Mutating an antibody Fv against a DUF2188 protein

The target is a DUF2188 domain-containing protein from Oxalobacteraceae.

Target sequence: MHAYIVKTGDGYLYPFADDVSLTDKEDQAGHFLSMDEAHRVAQGRGYREGSYEVLAVEVDERRLIRQ

Starting Fv, with heavy (H:) and light (L:) chains each numbered sequentially: VH: QVQLVQSGAEVKKPGASVKVSCKAFGYTFTDSFMHWVRQAPGQGLEWVGWINADKGKTRYAQKFQGRVTMTRDTSISTAYMELSRLRSDDTAVYYCARIWDPSLWGFDSWGQGTMVTVSS VL: DIQMTQSPSSVSASVGDRVTIACQASQYIYGFLNWYQQRPGKAPQLLIYKASNLLSGVPSRFSGSGSGTDFTLTINSLQPEDFATYYCQQMFQSPATFGGGTKLEIK

Every structure and outcome here is a model's prediction, and none has been checked by experiment.

True or false: H:Asp101Ser + L:Gln93Asp + L:Ala96Val would favor binding relative to the starting design, our first template. False; predicted binding is about the same, and the template stays. H:Ser101 gives up the aspartate's salt bridge to the target's Arg63. L:Asp93, like the glutamine, only grazes target Ala17, and L:Val96 rests on target Phe16 as the alanine does. The salt bridge seems dispensable here, unless the other mutations offset its loss.

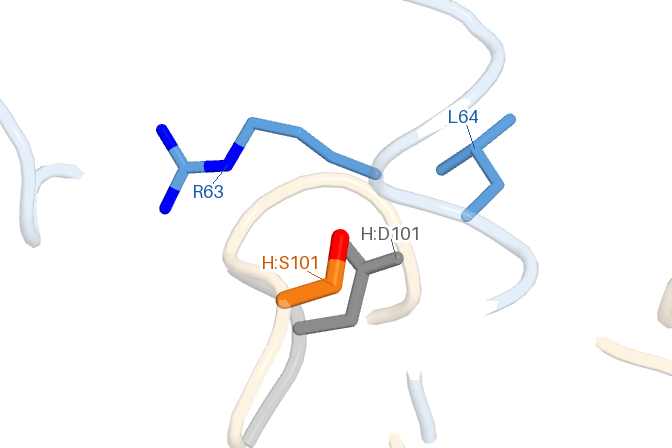
H:Asp101Ser beside target Arg63 and Leu64, with the old side chain gray, the new one orange and the target's residues blue. Dashes in these pictures mark polar contacts in a single prediction; the description keeps to bonds found in a majority of the models.

Is H:Pro102Ile + H:Trp105His a variant we would regret ordering? Probably; predicted binding gets worse. In the template, both CDR-H3 residues hydrogen bond to the backbone of target His31, and H:Trp105 lies against target Pro15, Phe16, Gly30 and Phe32. The variant cannot be placed reliably. Histidine may cover too little of that surface, or the loop may need proline's rigidity.

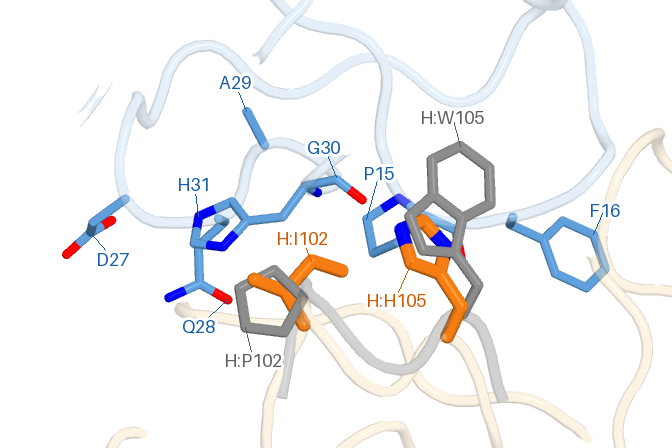
H:Pro102Ile + H:Trp105His laid onto the template's pose, near target Pro15, Phe16, Gly30 and His31.

A short answer, please: what is the expected effect of H:Asp101Glu + H:Ser103Thr + L:Gln93Gly? It is expected to enhance binding greatly, and this variant becomes the template. The longer H:Glu101 keeps the salt bridge to target Arg63 while packing against both Arg63 and Leu64. Where serine simply rests on target His31, H:Thr103 adds a hydrogen bond to it and, with an extra methyl group, reaches target Val59 and Leu64. Nearby, H:Trp100 and H:Leu104 settle onto target Arg63 and Leu64, respectively. L:Gly93 still hardly meets target Ala17, to which L:Ser94 loses a backbone hydrogen bond. Closer CDR-H3 packing plausibly explains the gain, though no single mutation can claim it.

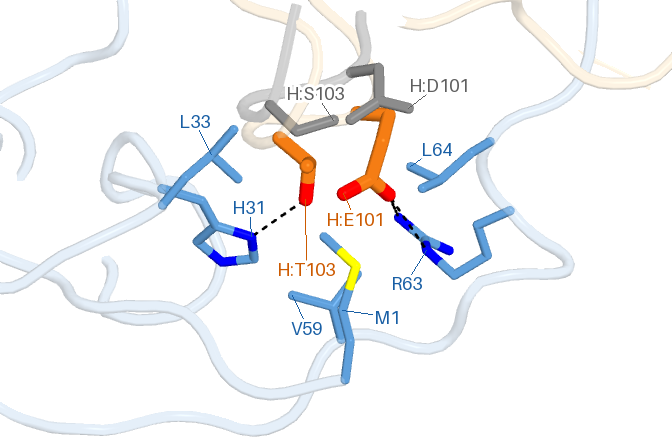
H:Asp101Glu + H:Ser103Thr with target His31, Val59, Arg63 and Leu64.

True or false: H:Phe107His would improve on this new template. False; it is predicted to disfavor binding strongly. H:Phe107, in CDR-H3, is one of several binder side chains gathered around the target's Phe16. With histidine there, no dependable complex emerges. A smaller, polar ring probably makes a poor wall for this largely hydrophobic pocket.

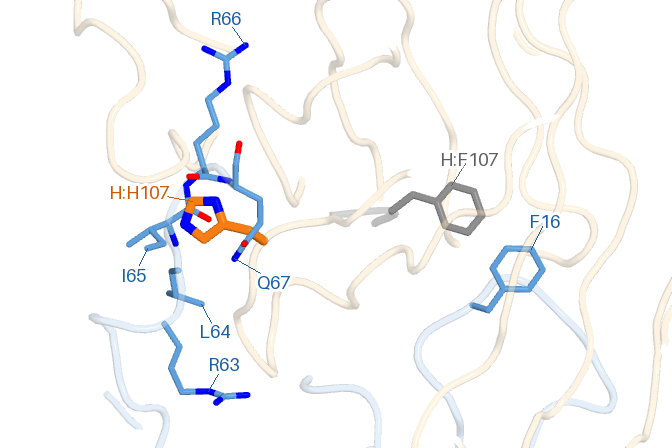
H:Phe107His laid onto the template's pose, with target Phe16 and Arg63 through Gln67.

Would we regret ordering L:Tyr30Phe + L:Leu55Tyr + L:Gly93His? Probably; modelled binding is far worse. In the template, L:Tyr30 leans on target Arg40, L:Leu55 fits against target Ile65 and Arg66, and L:Gly93 skims target Ala17. The variant's placement is uncertain. Tyrosine could crowd the leucine's site, but the lost hydroxyl or the replaced glycine could matter too.

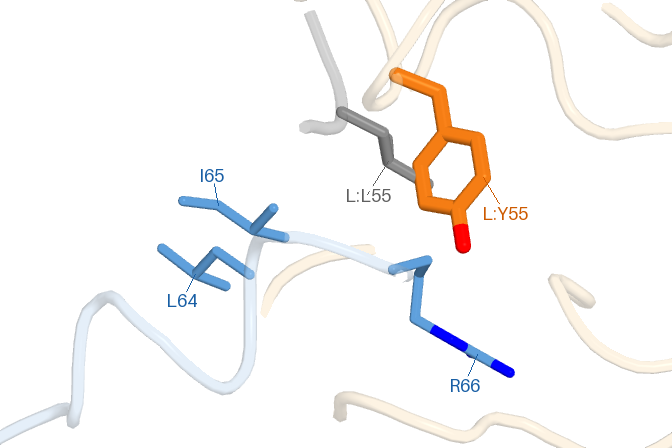
L:Leu55Tyr beside target Leu64, Ile65 and Arg66.

Briefly, what should we expect from H:Lys57Thr + L:Ser94Asp + L:Pro95Met? Binding is expected to diminish sharply. H:Lys57 and L:Pro95 have little contact to lose, while L:Ser94 sits against the target's Asp18. With no trustworthy pose for the variant, we can only suspect that the two aspartates repel, or that CDR-L3 loses its shape without proline.

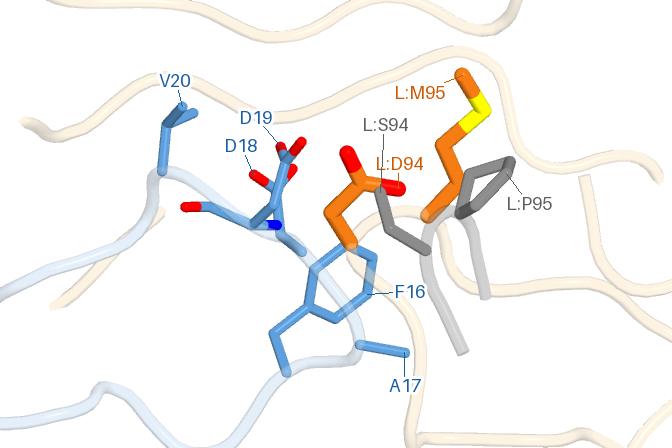
L:Ser94Asp + L:Pro95Met laid onto the template's pose, along target Phe16 through Val20.

True or false: H:Pro102Asn + H:Leu104Gly + L:Gly93Asn would favor binding. False; computed binding falls steeply. The mutations remove the proline resting on target His31 and the leucine resting on target Leu64, and add a side chain near target Ala17. The new contacts cannot be assigned with confidence, but a floppier, less hydrophobic CDR-H3 is a reasonable suspect.

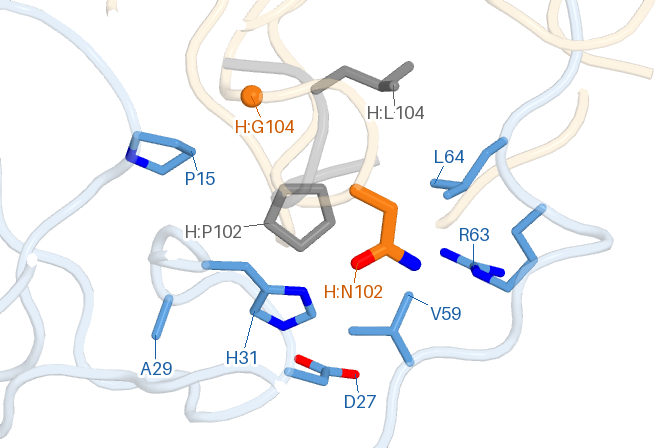
H:Pro102Asn + H:Leu104Gly laid onto the template's pose, near target His31, Val59 and Leu64.

Is L:Phe92Val an order we would regret? Probably; predicted binding gets much worse. The CDR-L3 phenylalanine reaches Val41 on a target helix, whereas valine only brushes target Ala17 and Arg45. New hydrogen bonds from L:Met91 and L:Ser94 to the backbone of target Ala17 do not compensate. The likely trouble is that valine gives up contact with the helix and offers it nothing in exchange.

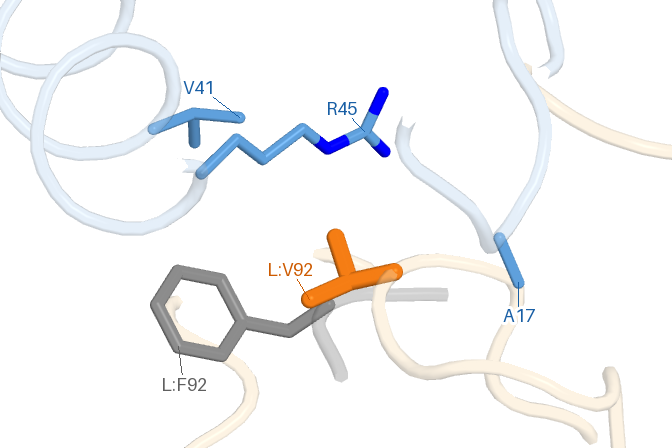
L:Phe92Val with target Ala17, Val41 and Arg45.

What is the expected effect of L:Phe32Leu + L:Phe92Arg? A large loss of binding is expected. L:Phe32, in CDR-L1, nestles against the target's Phe32, Glu37 and Val41, but leucine scarcely reaches even Val41. L:Arg92 also leaves target Val41 and finds no salt bridge. Removing both rings probably leaves this helix poorly held.

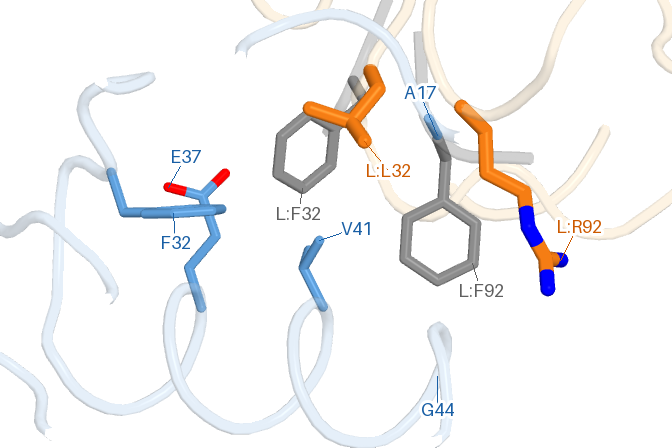
L:Phe32Leu + L:Phe92Arg with target Phe32, Glu37, Val41 and Gly44.

True or false: relative to the template, L:Ser94Glu would favor binding. False; it is predicted to disfavor binding heavily. Serine lies against target Asp18, and glutamate, although it touches target Phe16, puts a negative charge beside that aspartate. H:Trp50 also loses its hydrogen bond to target Asp18, and H:Ile99 its contact with target Phe16. Repulsion is the natural inference, and it fits the earlier variant containing L:Ser94Asp.

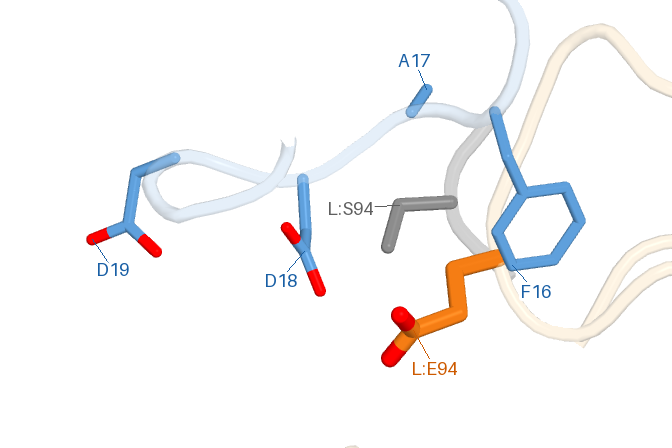
L:Ser94Glu beside target Phe16, Ala17, Asp18 and Asp19.

Would we be sorry to have ordered H:Asp31Ser + H:Trp100Val + H:Glu101Ser? Probably; modelled binding is far weaker. H:Ser31 largely loses the aspartate's contact with target Lys25. H:Val100 and H:Ser101 retreat from the target's Arg63 and Leu64, giving up packing and a salt bridge. Since H:Ser101 is tolerated in the first variant, the cost may lie in the packing gained since then, or in shortening several side chains together.

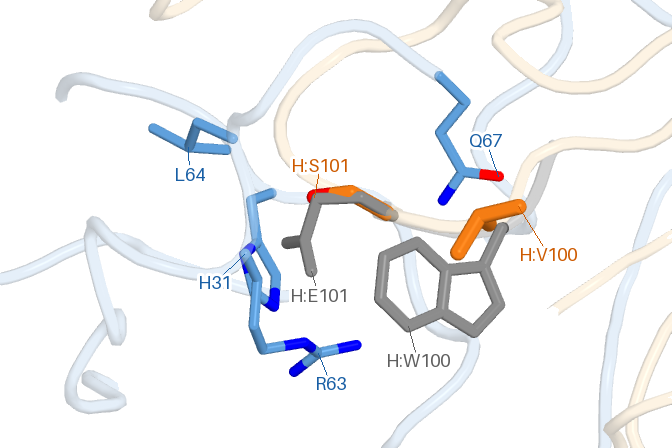
H:Trp100Val + H:Glu101Ser with target His31, Arg63, Leu64 and Gln67.

What, in short, should L:Gly93Gln + L:Ser94Gly + L:Ala96Val do to binding? It is expected to diminish it. The restored L:Gln93 remains peripheral, L:Gly94 loses the serine's packing against target Asp18, and L:Val96 slips off target Phe16, as does H:Trp47. Valine keeps that contact in the first variant, so the combined reshaping of CDR-L3 seems a better explanation than valine's bulk alone.

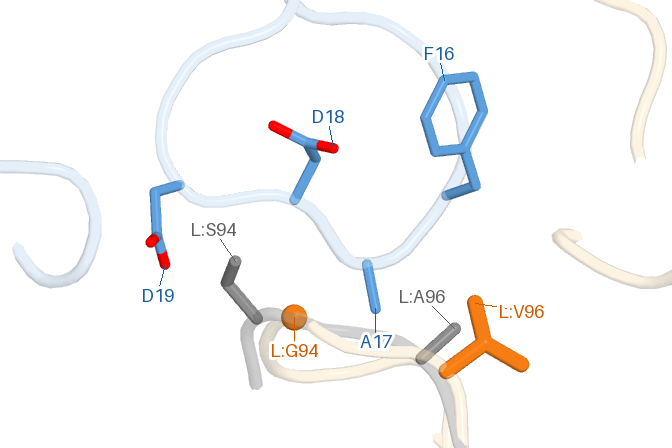
L:Ser94Gly + L:Ala96Val along target Phe16 through Asp19.

True or false: H:Leu104Thr + H:Asp108Thr + L:Ala96Gly would help binding. False; predicted binding is much poorer. H:Thr104 hardly reaches target Leu64, where leucine packs, and L:Gly96 lacks the methyl group that meets target Phe16. H:Thr108, like the aspartate, only skirts target Gln67. The lost hydrophobic contacts are the likely cause, though we cannot divide the blame between them.

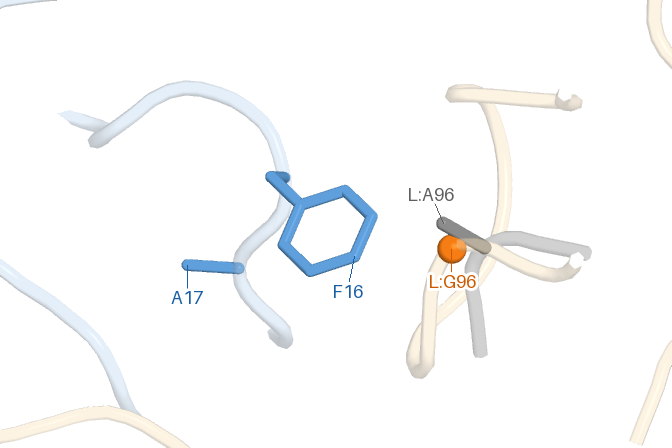
L:Ala96Gly beside target Phe16 and Ala17.

Is L:Ser56Val something we would regret ordering? No; it improves predicted binding and joins the template. This CDR-L2 position forms backbone hydrogen bonds with the target's Leu64 and Arg66 and rests against its Ile65. Valine keeps all of that and adds packing against Leu64, although L:Ser94 loses contact with target Asp18. A nonpolar side chain apparently pays off where the backbone already holds it beside hydrophobic neighbors.

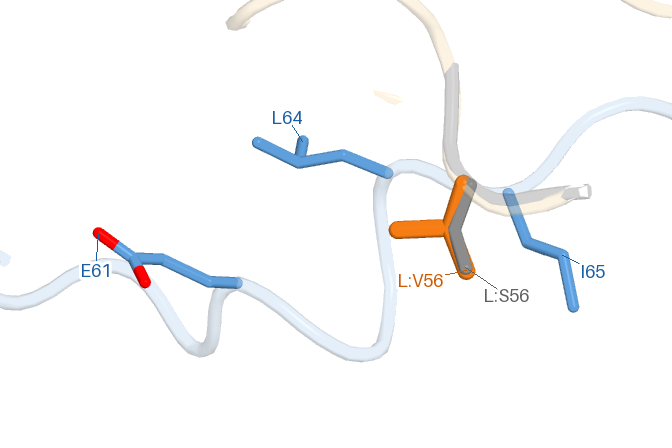
L:Ser56Val with target Glu61, Leu64 and Ile65.

A short answer again, if you would: what is expected of H:Phe33Val + L:Phe32Lys? It is expected to weaken binding greatly. H:Val33 still meets target Tyr14, as the phenylalanine does, but H:His35 loses its hydrogen bond to that tyrosine. L:Lys32 trades the ring's packing against target Phe32, Glu37 and Val41 for a salt bridge to Glu37. Together with the L:Leu32 variant, this suggests the ring matters, although neither variant isolates it.

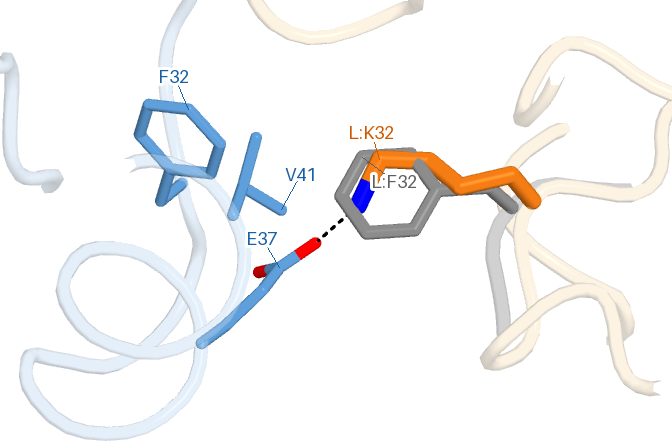
L:Phe32Lys with target Phe32, Glu37 and Val41.

True or false: H:Trp105Ala would favor binding to the target. False; computed binding is far worse. Alanine can neither span target Pro15, Phe16, Gly30 and Phe32 nor supply the indole's hydrogen bond to the backbone of target His31, and no convincing pose is found. Because this mutation comes alone, it is good evidence that the tryptophan anchors the modelled complex.

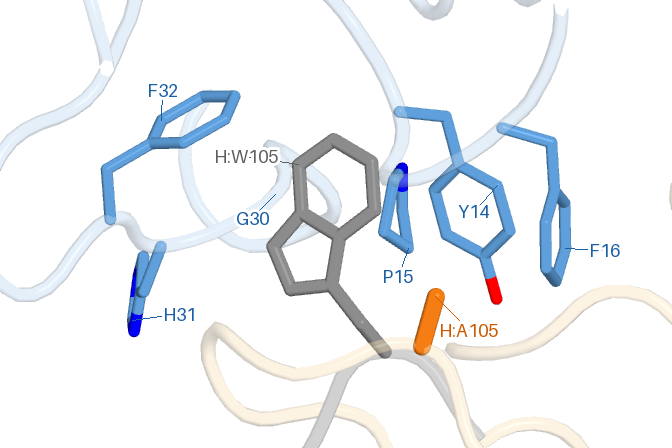
H:Trp105Ala among target Pro15, Phe16, Gly30, His31 and Phe32.

Would we regret ordering H:Trp100His + L:Phe92Asp? No; predicted binding improves, and this variant becomes the template. H:His100 gives up packing against target Arg63 and only grazes target Gln28 and Gln67. L:Asp92 exchanges packing against target Val41, and a backbone hydrogen bond to target Arg45, for a salt bridge with target Arg40. Elsewhere, L:Gln45 gains a hydrogen bond to target Arg66, L:Tyr49 meets target Leu64, and L:Val56 meets target Arg62. Unlike valine or arginine, aspartate seems to offer another way to hold the helix, but the gain could come from either mutation or both.

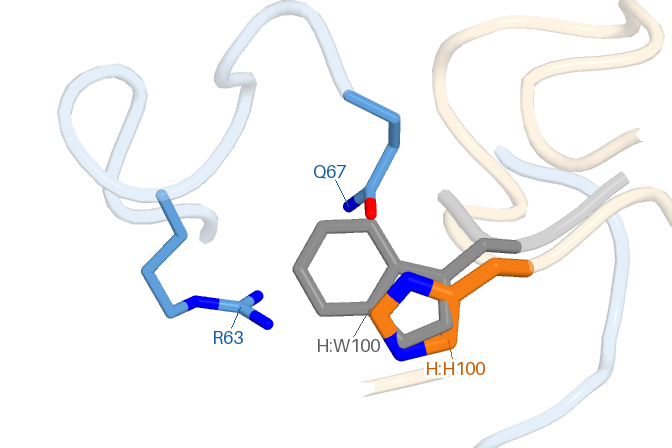
H:Trp100His beside target Arg63 and Gln67.

In brief, what is the expected effect of H:Asp31Trp + H:Trp105Ser + L:Asp92Leu? Binding is expected to drop sharply, so the template stays. The variant puts a bulky ring where aspartate meets target Lys25, removes the tryptophan beside target Phe16, and forfeits the salt bridge to target Arg40. Its pose is unresolved. Judging from H:Trp105Ala, losing that tryptophan could be enough by itself.

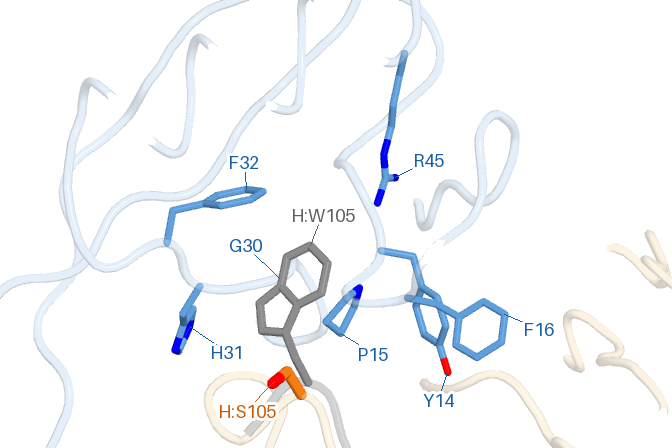
H:Trp105Ser laid onto the template's pose, among target Pro15, Phe16, His31 and Phe32.

The best design overall carries H:Trp100His + H:Asp101Glu + H:Ser103Thr + L:Ser56Val + L:Phe92Asp + L:Gln93Gly. It is predicted to bind far better than the starting Fv, and its interface is modelled with confidence.

Its sequence is: VH: QVQLVQSGAEVKKPGASVKVSCKAFGYTFTDSFMHWVRQAPGQGLEWVGWINADKGKTRYAQKFQGRVTMTRDTSISTAYMELSRLRSDDTAVYYCARIHEPTLWGFDSWGQGTMVTVSS VL: DIQMTQSPSSVSASVGDRVTIACQASQYIYGFLNWYQQRPGKAPQLLIYKASNLLVGVPSRFSGSGSGTDFTLTINSLQPEDFATYYCQQMDGSPATFGGGTKLEIK

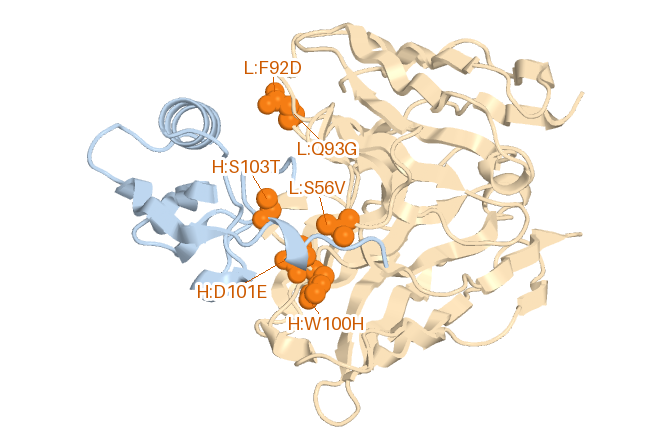
The whole final complex, with the target pale blue, the binder pale orange and the side chains that differ from the start as orange spheres.

So what does this target want from a binder? The predictions favor enclosing its Phe16 in a largely aromatic, nonpolar pocket, built from H:His35, H:Trp47, H:Trp50, H:Ile99, H:Trp105, H:Phe107, L:Met91 and L:Ala96. The clearest evidence is for the rings of H:Trp105 and H:Phe107. Next door, target His31 takes hydrogen bonds from H:Pro102, H:Thr103, H:Trp105 and L:Lys50.

Around the target's Leu64 and Ile65, they favor side chains with enough nonpolar surface to pack: L:Val56, H:Thr103, H:Leu104 and the stem of H:Glu101, whose salt bridge is absent from the final model. On the helix bearing target Glu37, Arg40 and Val41, they favor the aromatic L:Phe32 together with a residue that engages the helix from CDR-L3, either L:Phe92 by packing or L:Asp92 by charge.

They disfavor shrinking the anchoring rings or making them polar, replacing L:Ser94 with an acid beside target Asp18, and trimming packed side chains without gaining another contact. Replacing H:Pro102 or L:Pro95 also looks risky, although those prolines are only ever mutated alongside other residues.